Scientist: The site's most distinctive residue is a helical arginine, offering both a positive charge and a long, greasy stalk. It belongs to ferrous iron transport protein A from Planctomycetales, our target: MSDIENPDQYTLDRLPVGATARVRAVQGDDAIAIRLLEMGILEGESIELVGAAPLGDPLEFRVQGYHLSLRKTEARRVVVEPDA

The starting binder is a nanobody, numbered sequentially along its chain: QVQLVESGGGLVQPGGSLRLSCAASGSIYSDVIMGWYRQAPGKQRELVAHIDSGGSTDYADSVKGRFTISRDNAKNTVYLQMNSLKPEDTAVYYCNEYADPFADDPDGVSIYIVSWGQGTQVTVSS

Computed backbone of the complex, before any changes:
């Protein structure tokens, strides 16, 4: 069984530094998903990748006027629509 | 939300010393990691030092033995004592704070609220 019918979903971990995107969904119902929702990562919110640690992880994002540090594993849970 | 105000930057001769201060206001979290980062023109921002609420410290190799980070928890203030300054230390120095809003509910998830100061210029010039 293959789940590759979602190969073009764009997740937050793929965003280039300096780019913005709009949140479409947070995947899952586990602790990571709940915490992301509690921090205000909600459908329709704008989010920007502002930087990454030297090894490329964790990533720093701006959302709702504040900054969050997420590892790539948490960021993959966030489906986004990149802005132009 | 949290505001971080750096001070103590300036122009200094090689071999000199400066002490940076960073006062945090508006933080509702007591268990935070505070740190200093620097960015020279044309370079990426790099860690200088950080200190957790228990006083545990970590330093970049390039500053070990010359710089000391400390904190005053009562004032929500972190300090960076910079001794034996070199031209290579010239940069804008930024204070930051990492807060774990879930520290009291430890389920293995590490998401931090990050706050940055505006930066203070340190210039080491002969």
């Amino acid at each position: 069984m293959s789940d590759i019918e979602n190969p073009d979903q764009y997740t937050l971990d793929r965003l280039p530094v300096g780019a913005t995107a709009r949140v479409r969904a947070v995947q899952g119902d586990d602790a990571i998903a709940i915490r992301l929702l509690e921090m205000g990562i909600l459908e329709g919110e704008s989010i920007e990748l502002v930087g990454a640690a030297p090894l490329g992880d964790p990533l720093e994002f701006r959302v709702q006027g504040y900054h969050l540090s997420l590892r790539k594993t948490e960021a993959r849970r966030v489906v986004v629509e990149p802005d132009a | 939300q949290v505001q971080l105000v750096e001070s103590g930057g300036g122009l200094v001769q090689p071999g000199g010393s400066l002490r940076l201060s960073c006062a945090a206001s508006g933080s509702i979290y007591s268990d935070v990691i505070m740190g200093w980062y620097r960015q020279a023109p044309g370079k990426q921002r790099e860690l200088v030092a950080h200190i957790d609420s228990g006083g545990s410290t970590d330093y970049a190799d390039s500053v070990k033995g010359r710089f000391t980070i400390s904190r005053d928890n009562a004032k929500n203030t972190v300090y960076l004592q910079m001794n034996s300054l070199k031209p290579e230390d010239t940069a804008v120095y930024y204070c930051n704070e990492y807060a774990d809003p879930f520290a009291d509910d430890p389920d293995g998830v590490s998401i931090y609220i990050v706050s940055w100061g505006q930066g203070t210029q340190v210039t080491v010039s002969s």

How do they meet?

Colleague: Every structure and binding effect here is a model prediction, not an experimental finding. That arginine, Arg35, forms salt bridges with Asp105 and Asp107 in the binder's CDR3 loop. From the same loop, Pro101, Phe102, Val109, Ile111 and Ile113 cover the target's helix and its surroundings, while Tyr112 and Val114 pair backbones with a target strand.

Scientist: The starting design is our incumbent, the best so far. For predicted binding, is Tyr112Asn an upgrade or a downgrade?

Colleague: A downgrade. Asparagine keeps the backbone hydrogen bond to target Ser69, but the binder's Asp105 loses its backbone hydrogen bond to Arg35. Asparagine is less suited to extended strands, so it may unsettle the loop.

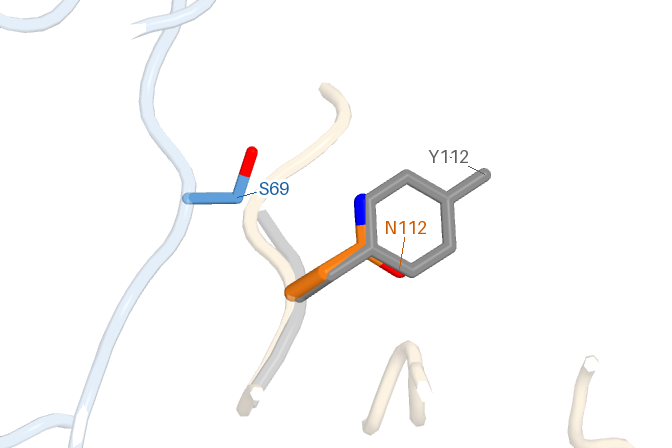
Tyr112Asn beside target Ser69, with the old side chain gray, the new one orange and target residues blue. Throughout, dashed lines are the polar contacts of just the one model drawn; only those that persist from model to model count as bonds in the text.

Scientist: With Phe102Leu and Tyr112Pro together, would the binder be expected to lose grip?

Colleague: Yes, severely, and no reliable pose emerges. Phe102 lay against target Arg35, Glu38 and Met39, and leucine offers less surface. Proline lacks the amide hydrogen used in strand pairing, which could disrupt the link to Ser69. Either change might be responsible.

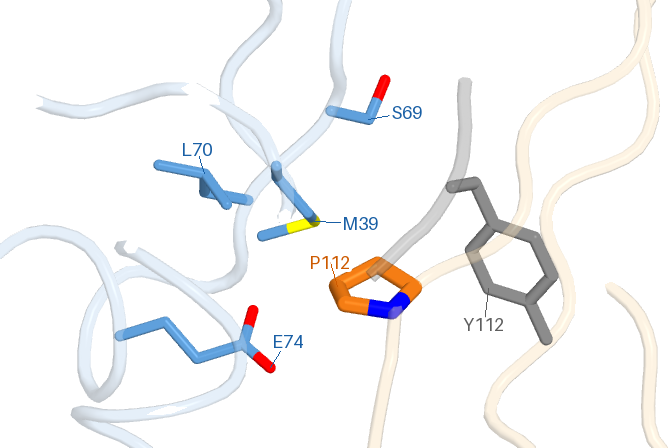
Tyr112Pro with target Met39, Ser69, Leu70 and Glu74.

Scientist: Is the binder predicted to bind better with Val109His?

Colleague: No, about the same, so the incumbent stays. Valine touches target Ala31, Ile32 and Arg35, whereas histidine finds no steady partner. Asp107's salt bridge and Asp105's backbone bond to Arg35 also go, though Asp105 now rests against that arginine. The contacts don't explain why this costs so little.

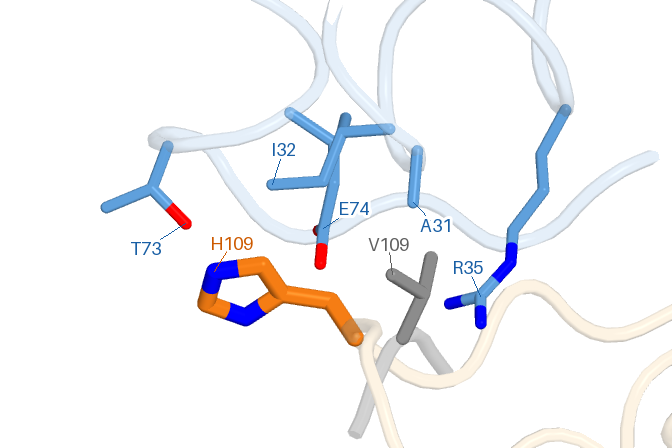
Val109His near target Ala31, Ile32 and Arg35.

Scientist: Is it fair to say Ile33Thr outperforms the incumbent in modelled binding?

Colleague: It is, and this candidate becomes the incumbent. Position 33, in CDR1, has no steady target contact with either side chain. However, the binder's Ser110 gains a backbone hydrogen bond to target Glu74. The smaller, more polar threonine may act indirectly, by letting CDR3 settle differently.

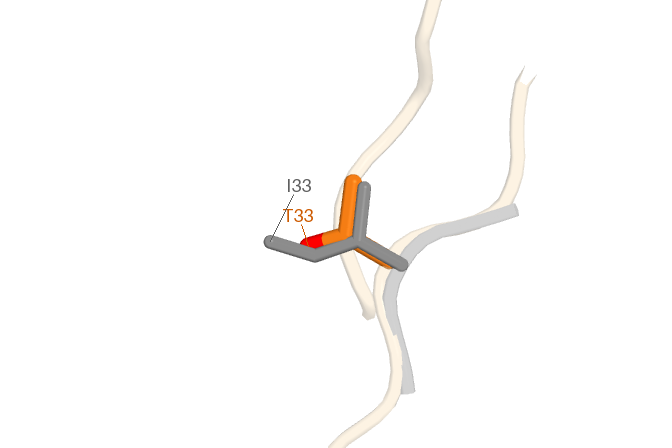
Ile33Thr, with no target residue close enough to draw.

Scientist: With Thr33 carried forward, is Val109Phe a predicted upgrade or downgrade?

Colleague: A downgrade. Phenylalanine reaches the same target residues as valine, Ala31, Ile32 and Arg35, but the binder's Ile111 loses contact with Arg35. The ring may fit at its neighbor's expense.

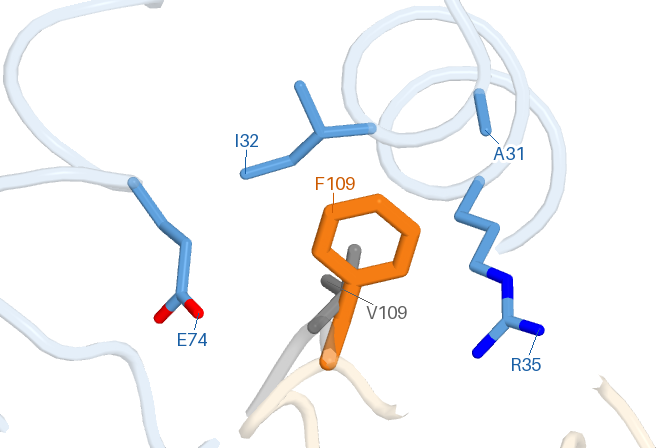
Val109Phe with target Ala31, Ile32, Arg35 and Glu74.

Scientist: Would Ser110Ala plus Val114Thr loosen the computed grip?

Colleague: Yes, greatly, leaving the placement uncertain. Ser110 sat against target Arg71 and bonded to Glu74 through its backbone. Val114 touched Glu60 and Ser69 while pairing with His67. This candidate removes one hydroxyl from polar surroundings and adds another at a packing position, and their effects can't be separated.

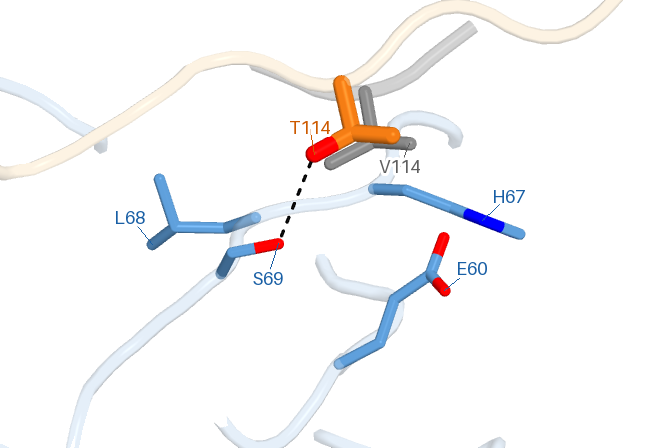
Val114Thr with target Glu60, His67, Leu68 and Ser69.

Scientist: Does Ile113Thr improve predicted binding?

Colleague: No, it is far worse, with no dependable pose. Ile113 leans on target Met39. Threonine keeps the branched shape but is shorter and polar, so it probably covers that hydrophobic side chain poorly.

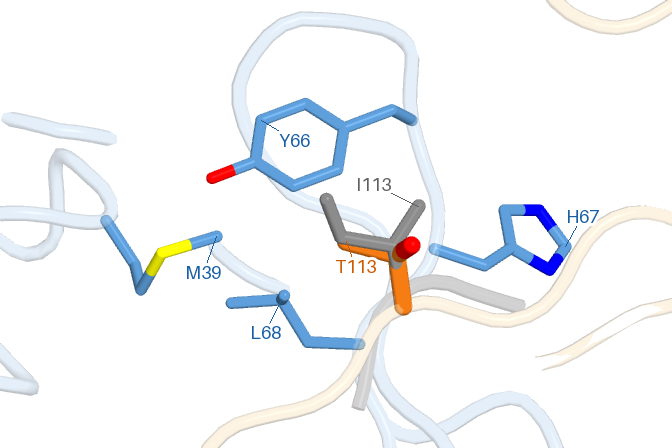
Ile113Thr laid onto the earlier design's pose, with target Met39, Tyr66, His67 and Leu68.

Scientist: Would it be accurate to say Phe102Met beats the incumbent in the predictions?

Colleague: No, it underperforms badly, and the binder has no well-defined position. The phenyl ring spanned target Arg35, Glu38 and Met39. Methionine is hydrophobic too, but flexible, which suggests that this stretch of helix prefers a flat, rigid surface.

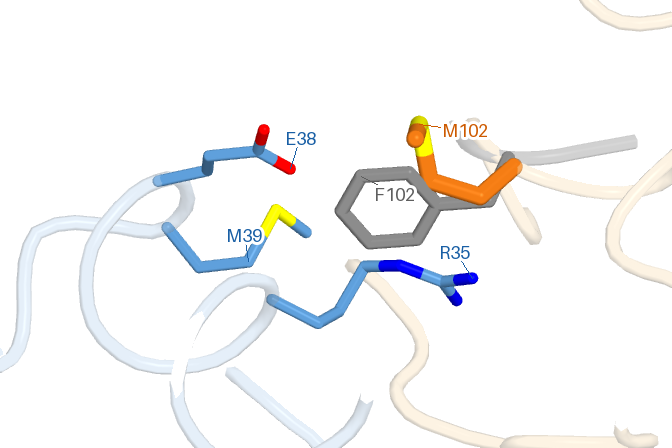
Phe102Met with target Arg35, Glu38 and Met39.

Scientist: Taken together, are Met34Arg and Tyr112Lys an upgrade or a downgrade in modelled binding?

Colleague: An upgrade, giving a new incumbent. Position 34 in CDR1 has no steady target contact before or after, and Lys112 keeps the backbone bond to Ser69. The binder's Ser110 adds a hydrogen bond to Glu74, while Phe102 lets go of Glu38. Extra positive charge might suit this acidic target, but neither change can be credited alone.

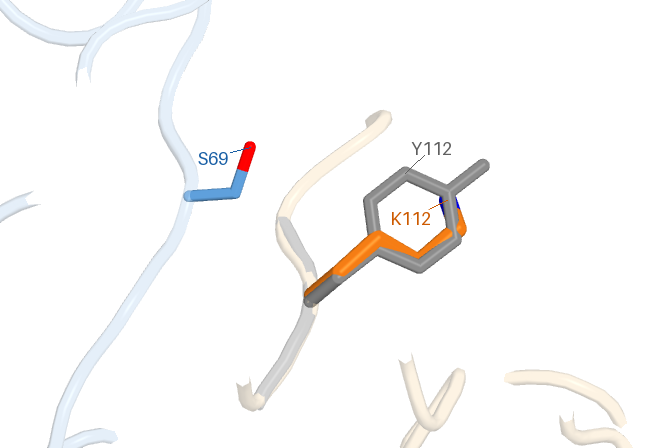
Tyr112Lys beside target Ser69.

Scientist: The incumbent now carries Thr33, Arg34 and Lys112. Would Pro101Val be expected to cost it grip?

Colleague: Yes, a great deal, and no convincing complex forms. Pro101 touches target Met39. Valine could supply similar hydrophobic surface, so the likelier loss is proline's restraint on the backbone, which may position neighboring Phe102.

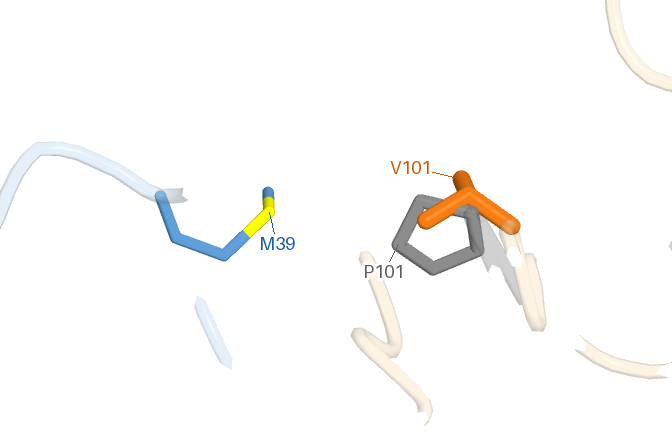
Pro101Val laid onto the earlier design's pose, beside target Met39.

Scientist: Is modelled binding better with Lys112Tyr and Ile113Leu?

Colleague: No, far worse. Tyr112 keeps the backbone bond and also touches target Ser69, while Leu113 adds Leu68 to isoleucine's Met39 and Tyr66. But the pose shifts. The binder's Leu47 and His50 meet target Pro54, and its Tyr98 trades Ser69 for Ala53. Pro101 leaves Met39, and Phe102 leaves Arg35. New contacts apparently don't compensate for that lost helix coverage, whichever change drives it.

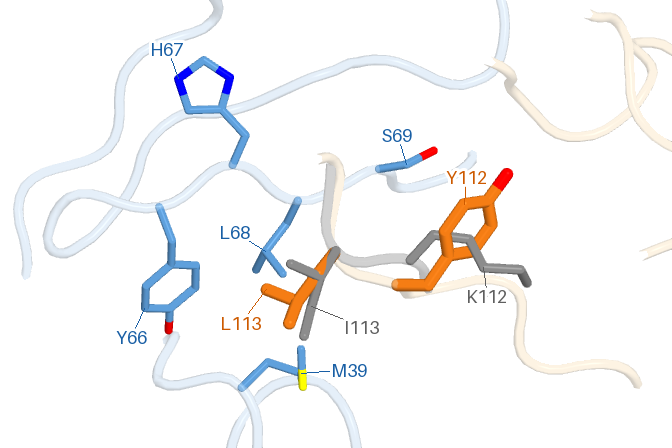
Ile113Leu and Lys112Tyr with target Met39, Tyr66, His67, Leu68 and Ser69.

Scientist: Can we say Asp107Tyr with Val114Thr is predicted to outperform the incumbent?

Colleague: No, it falls far behind, without a trustworthy pose. Asp107 touched target Ala31 and formed a salt bridge with Arg35, which neutral tyrosine cannot. Val114 lay against Glu60, His67, Leu68 and Ser69. Both candidates containing Thr114 fare badly, but each has a second change, so suspicion falls short of proof.

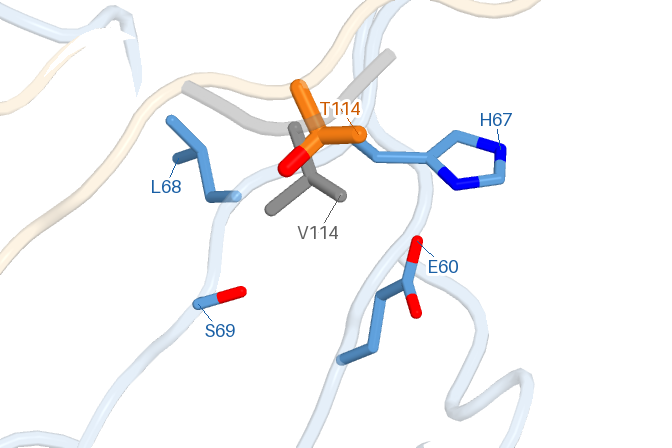
Val114Thr against target Glu60, His67, Leu68 and Ser69.

Scientist: Are Pro101Glu and Lys112Arg together a computed upgrade or downgrade?

Colleague: A large downgrade, with the docking unresolved. Arginine preserves lysine's charge and could in principle still pair with target Ser69. Glutamate removes the proline ring and puts a charge beside Met39. Given the valine result, I suspect position 101, though this pair doesn't isolate it.

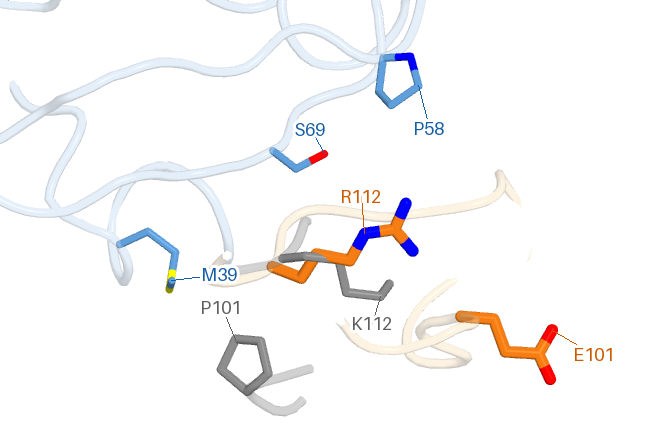
Lys112Arg and Pro101Glu with target Met39, Pro58 and Ser69.

Scientist: If Asp105Gln and Val114Tyr were made, would the predicted hold weaken?

Colleague: Yes, sharply, and no pose is credible. Asp105 held target Arg35 through a salt bridge and a backbone hydrogen bond, and glutamine gives up the charge. Tyrosine puts a large ring where valine nestled by the His67 pairing. Lost attraction, crowding or both could explain it.

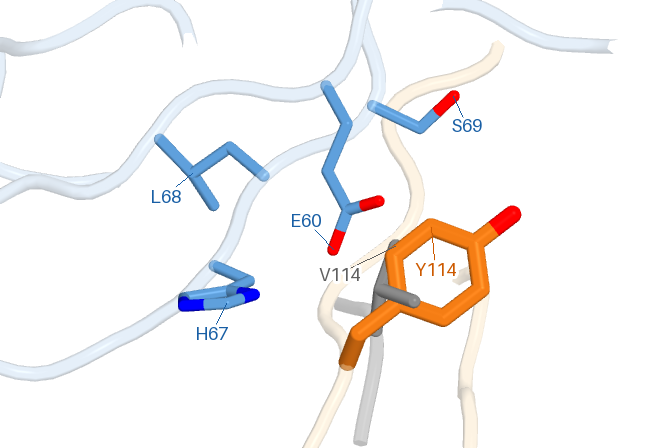
Val114Tyr with target Glu60, His67, Leu68 and Ser69.

Scientist: Should the binder bind better with Val109Leu, going by the predictions?

Colleague: No, far worse. Leucine keeps target Ile32 and Arg35 but misses Ala31. The binder's Asp107 loses both Ala31 and its salt bridge, and Asp105 loses its backbone bond to Arg35. Leucine may distort this turn, yet histidine shed similar bonds in the starting design and came out level, so the contacts don't fully explain it.

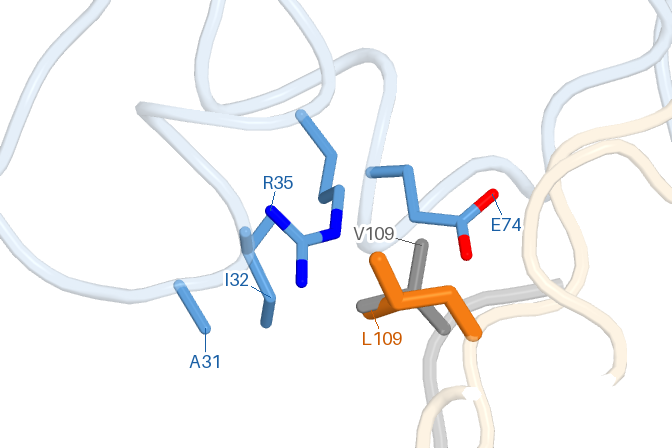
Val109Leu with target Ala31, Ile32, Arg35 and Glu74.

Scientist: Is it true that Ile111Leu surpasses the incumbent in computed binding?

Colleague: No, it underperforms. Isoleucine touches target Arg35, Leu36 and Leu70. Leucine keeps Leu70 but swaps the others for Met39 and Leu68, while the binder's Phe102 regains Glu38. The two are isomers, so branching probably decides how well they fit between helix and strand.

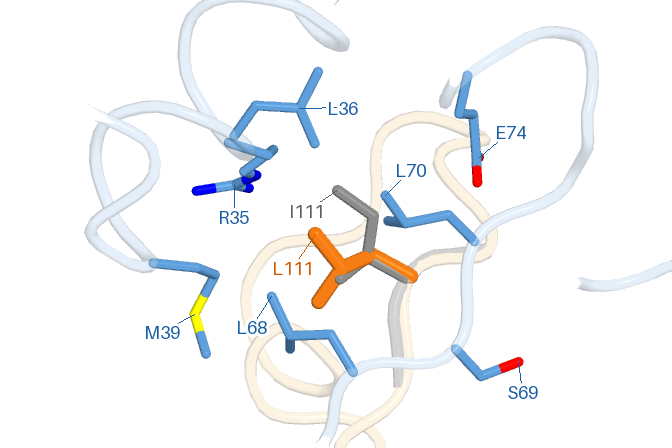
Ile111Leu among target Arg35, Leu36, Met39, Leu68 and Leu70.

Scientist: Is Phe102Trp expected to be an upgrade or a downgrade?

Colleague: A downgrade. Tryptophan still covers target Arg35 and Met39, but its neighbors suffer: Pro101 loses Met39, Val109 loses Ile32, and Asp105 loses its backbone bond to Arg35. An aromatic ring seems to preserve the pose where methionine doesn't, but this larger one may displace the loop.

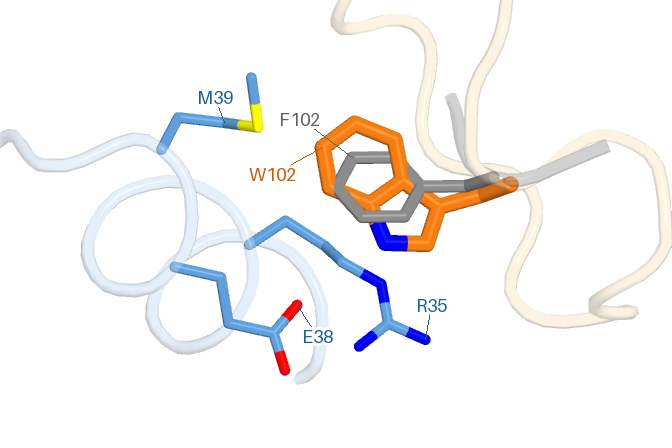
Phe102Trp with target Arg35, Glu38 and Met39.

Scientist: Would Val114Asn lose grip in the predictions?

Colleague: Yes, by a wide margin, with no settled pose. Valine touches target Glu60, His67, Leu68 and Ser69, and its branching favors the extended backbone that pairs with His67. Polar asparagine likely weakens both packing and pairing. Here the change stands alone, so position 114 itself is sensitive.

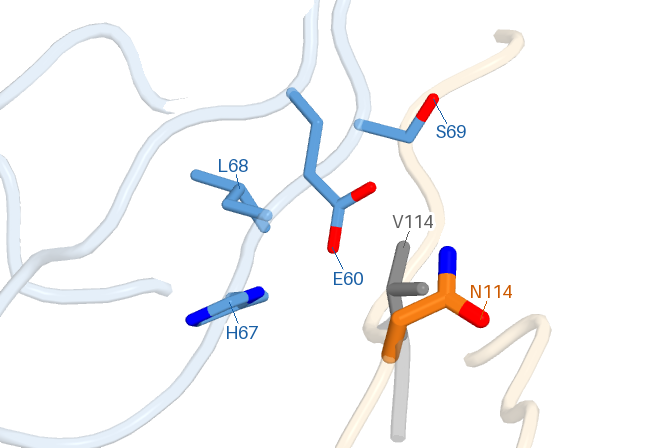
Val114Asn with target Glu60, His67, Leu68 and Ser69.

Scientist: Does Ser110Thr give better modelled binding?

Colleague: No, about the same, and serine stays. Both residues rest against target Arg71, hydrogen-bond to Arg71 and Glu74, and add a backbone bond to Glu74. Threonine retains the hydroxyl, and its extra methyl seems to make no difference.

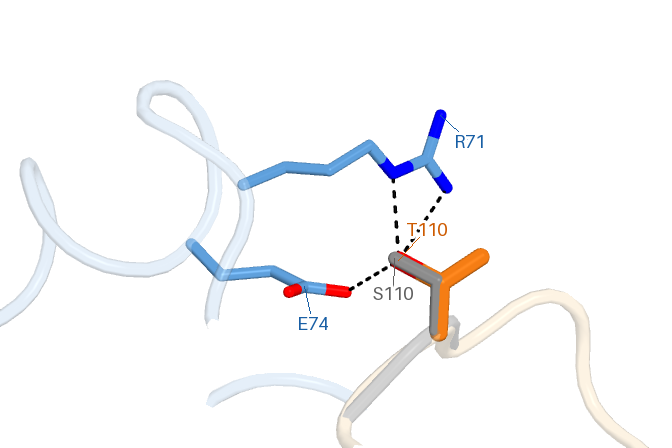
Ser110Thr with target Arg71 and Glu74.

Scientist: Which design comes out best overall?

Colleague: The one carrying Ile33Thr, Met34Arg and Tyr112Lys, which has a confidently modelled interface and is predicted to bind far better than the start. Its sequence is: QVQLVESGGGLVQPGGSLRLSCAASGSIYSDVTRGWYRQAPGKQRELVAHIDSGGSTDYADSVKGRFTISRDNAKNTVYLQMNSLKPEDTAVYYCNEYADPFADDPDGVSIKIVSWGQGTQVTVSS

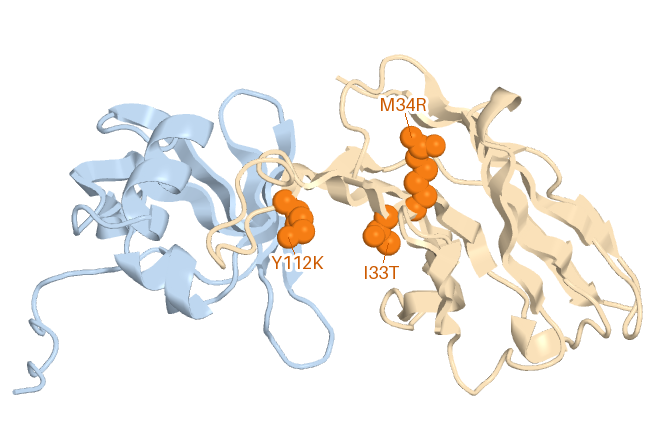
The final complex, with the target pale blue, the binder pale orange and side chains that differ from the start as orange spheres.

Scientist: So what does this target want from a binder?

Colleague: The predictions favor a precisely shaped CDR3 spanning the target's helix and strand. Around target Arg35 and Met39, that means proline at binder position 101, phenylalanine at 102 and isoleucine at 111 and 113. Valine suits 109, though histidine ties in the starting design. Aspartates at 105 and 107 complement Arg35, but neither is tested alone.

Along the strand, they favor backbone pairing from 112 to target Ser69, with lysine in the best design, and from a compact valine at 114 to His67. Serine or threonine at 110 serves Arg71 and Glu74. The binder's Tyr98 on Ser69 and framework Trp116 on Glu60 complete the interface.

Avoid polar replacements at 113 and 114, asparagine at 112, losing Pro101, and seemingly mild hydrophobic swaps at 102, 109 and 111. The predicted gains come from candidates that leave those packing side chains intact and include a change in CDR1, away from direct contact.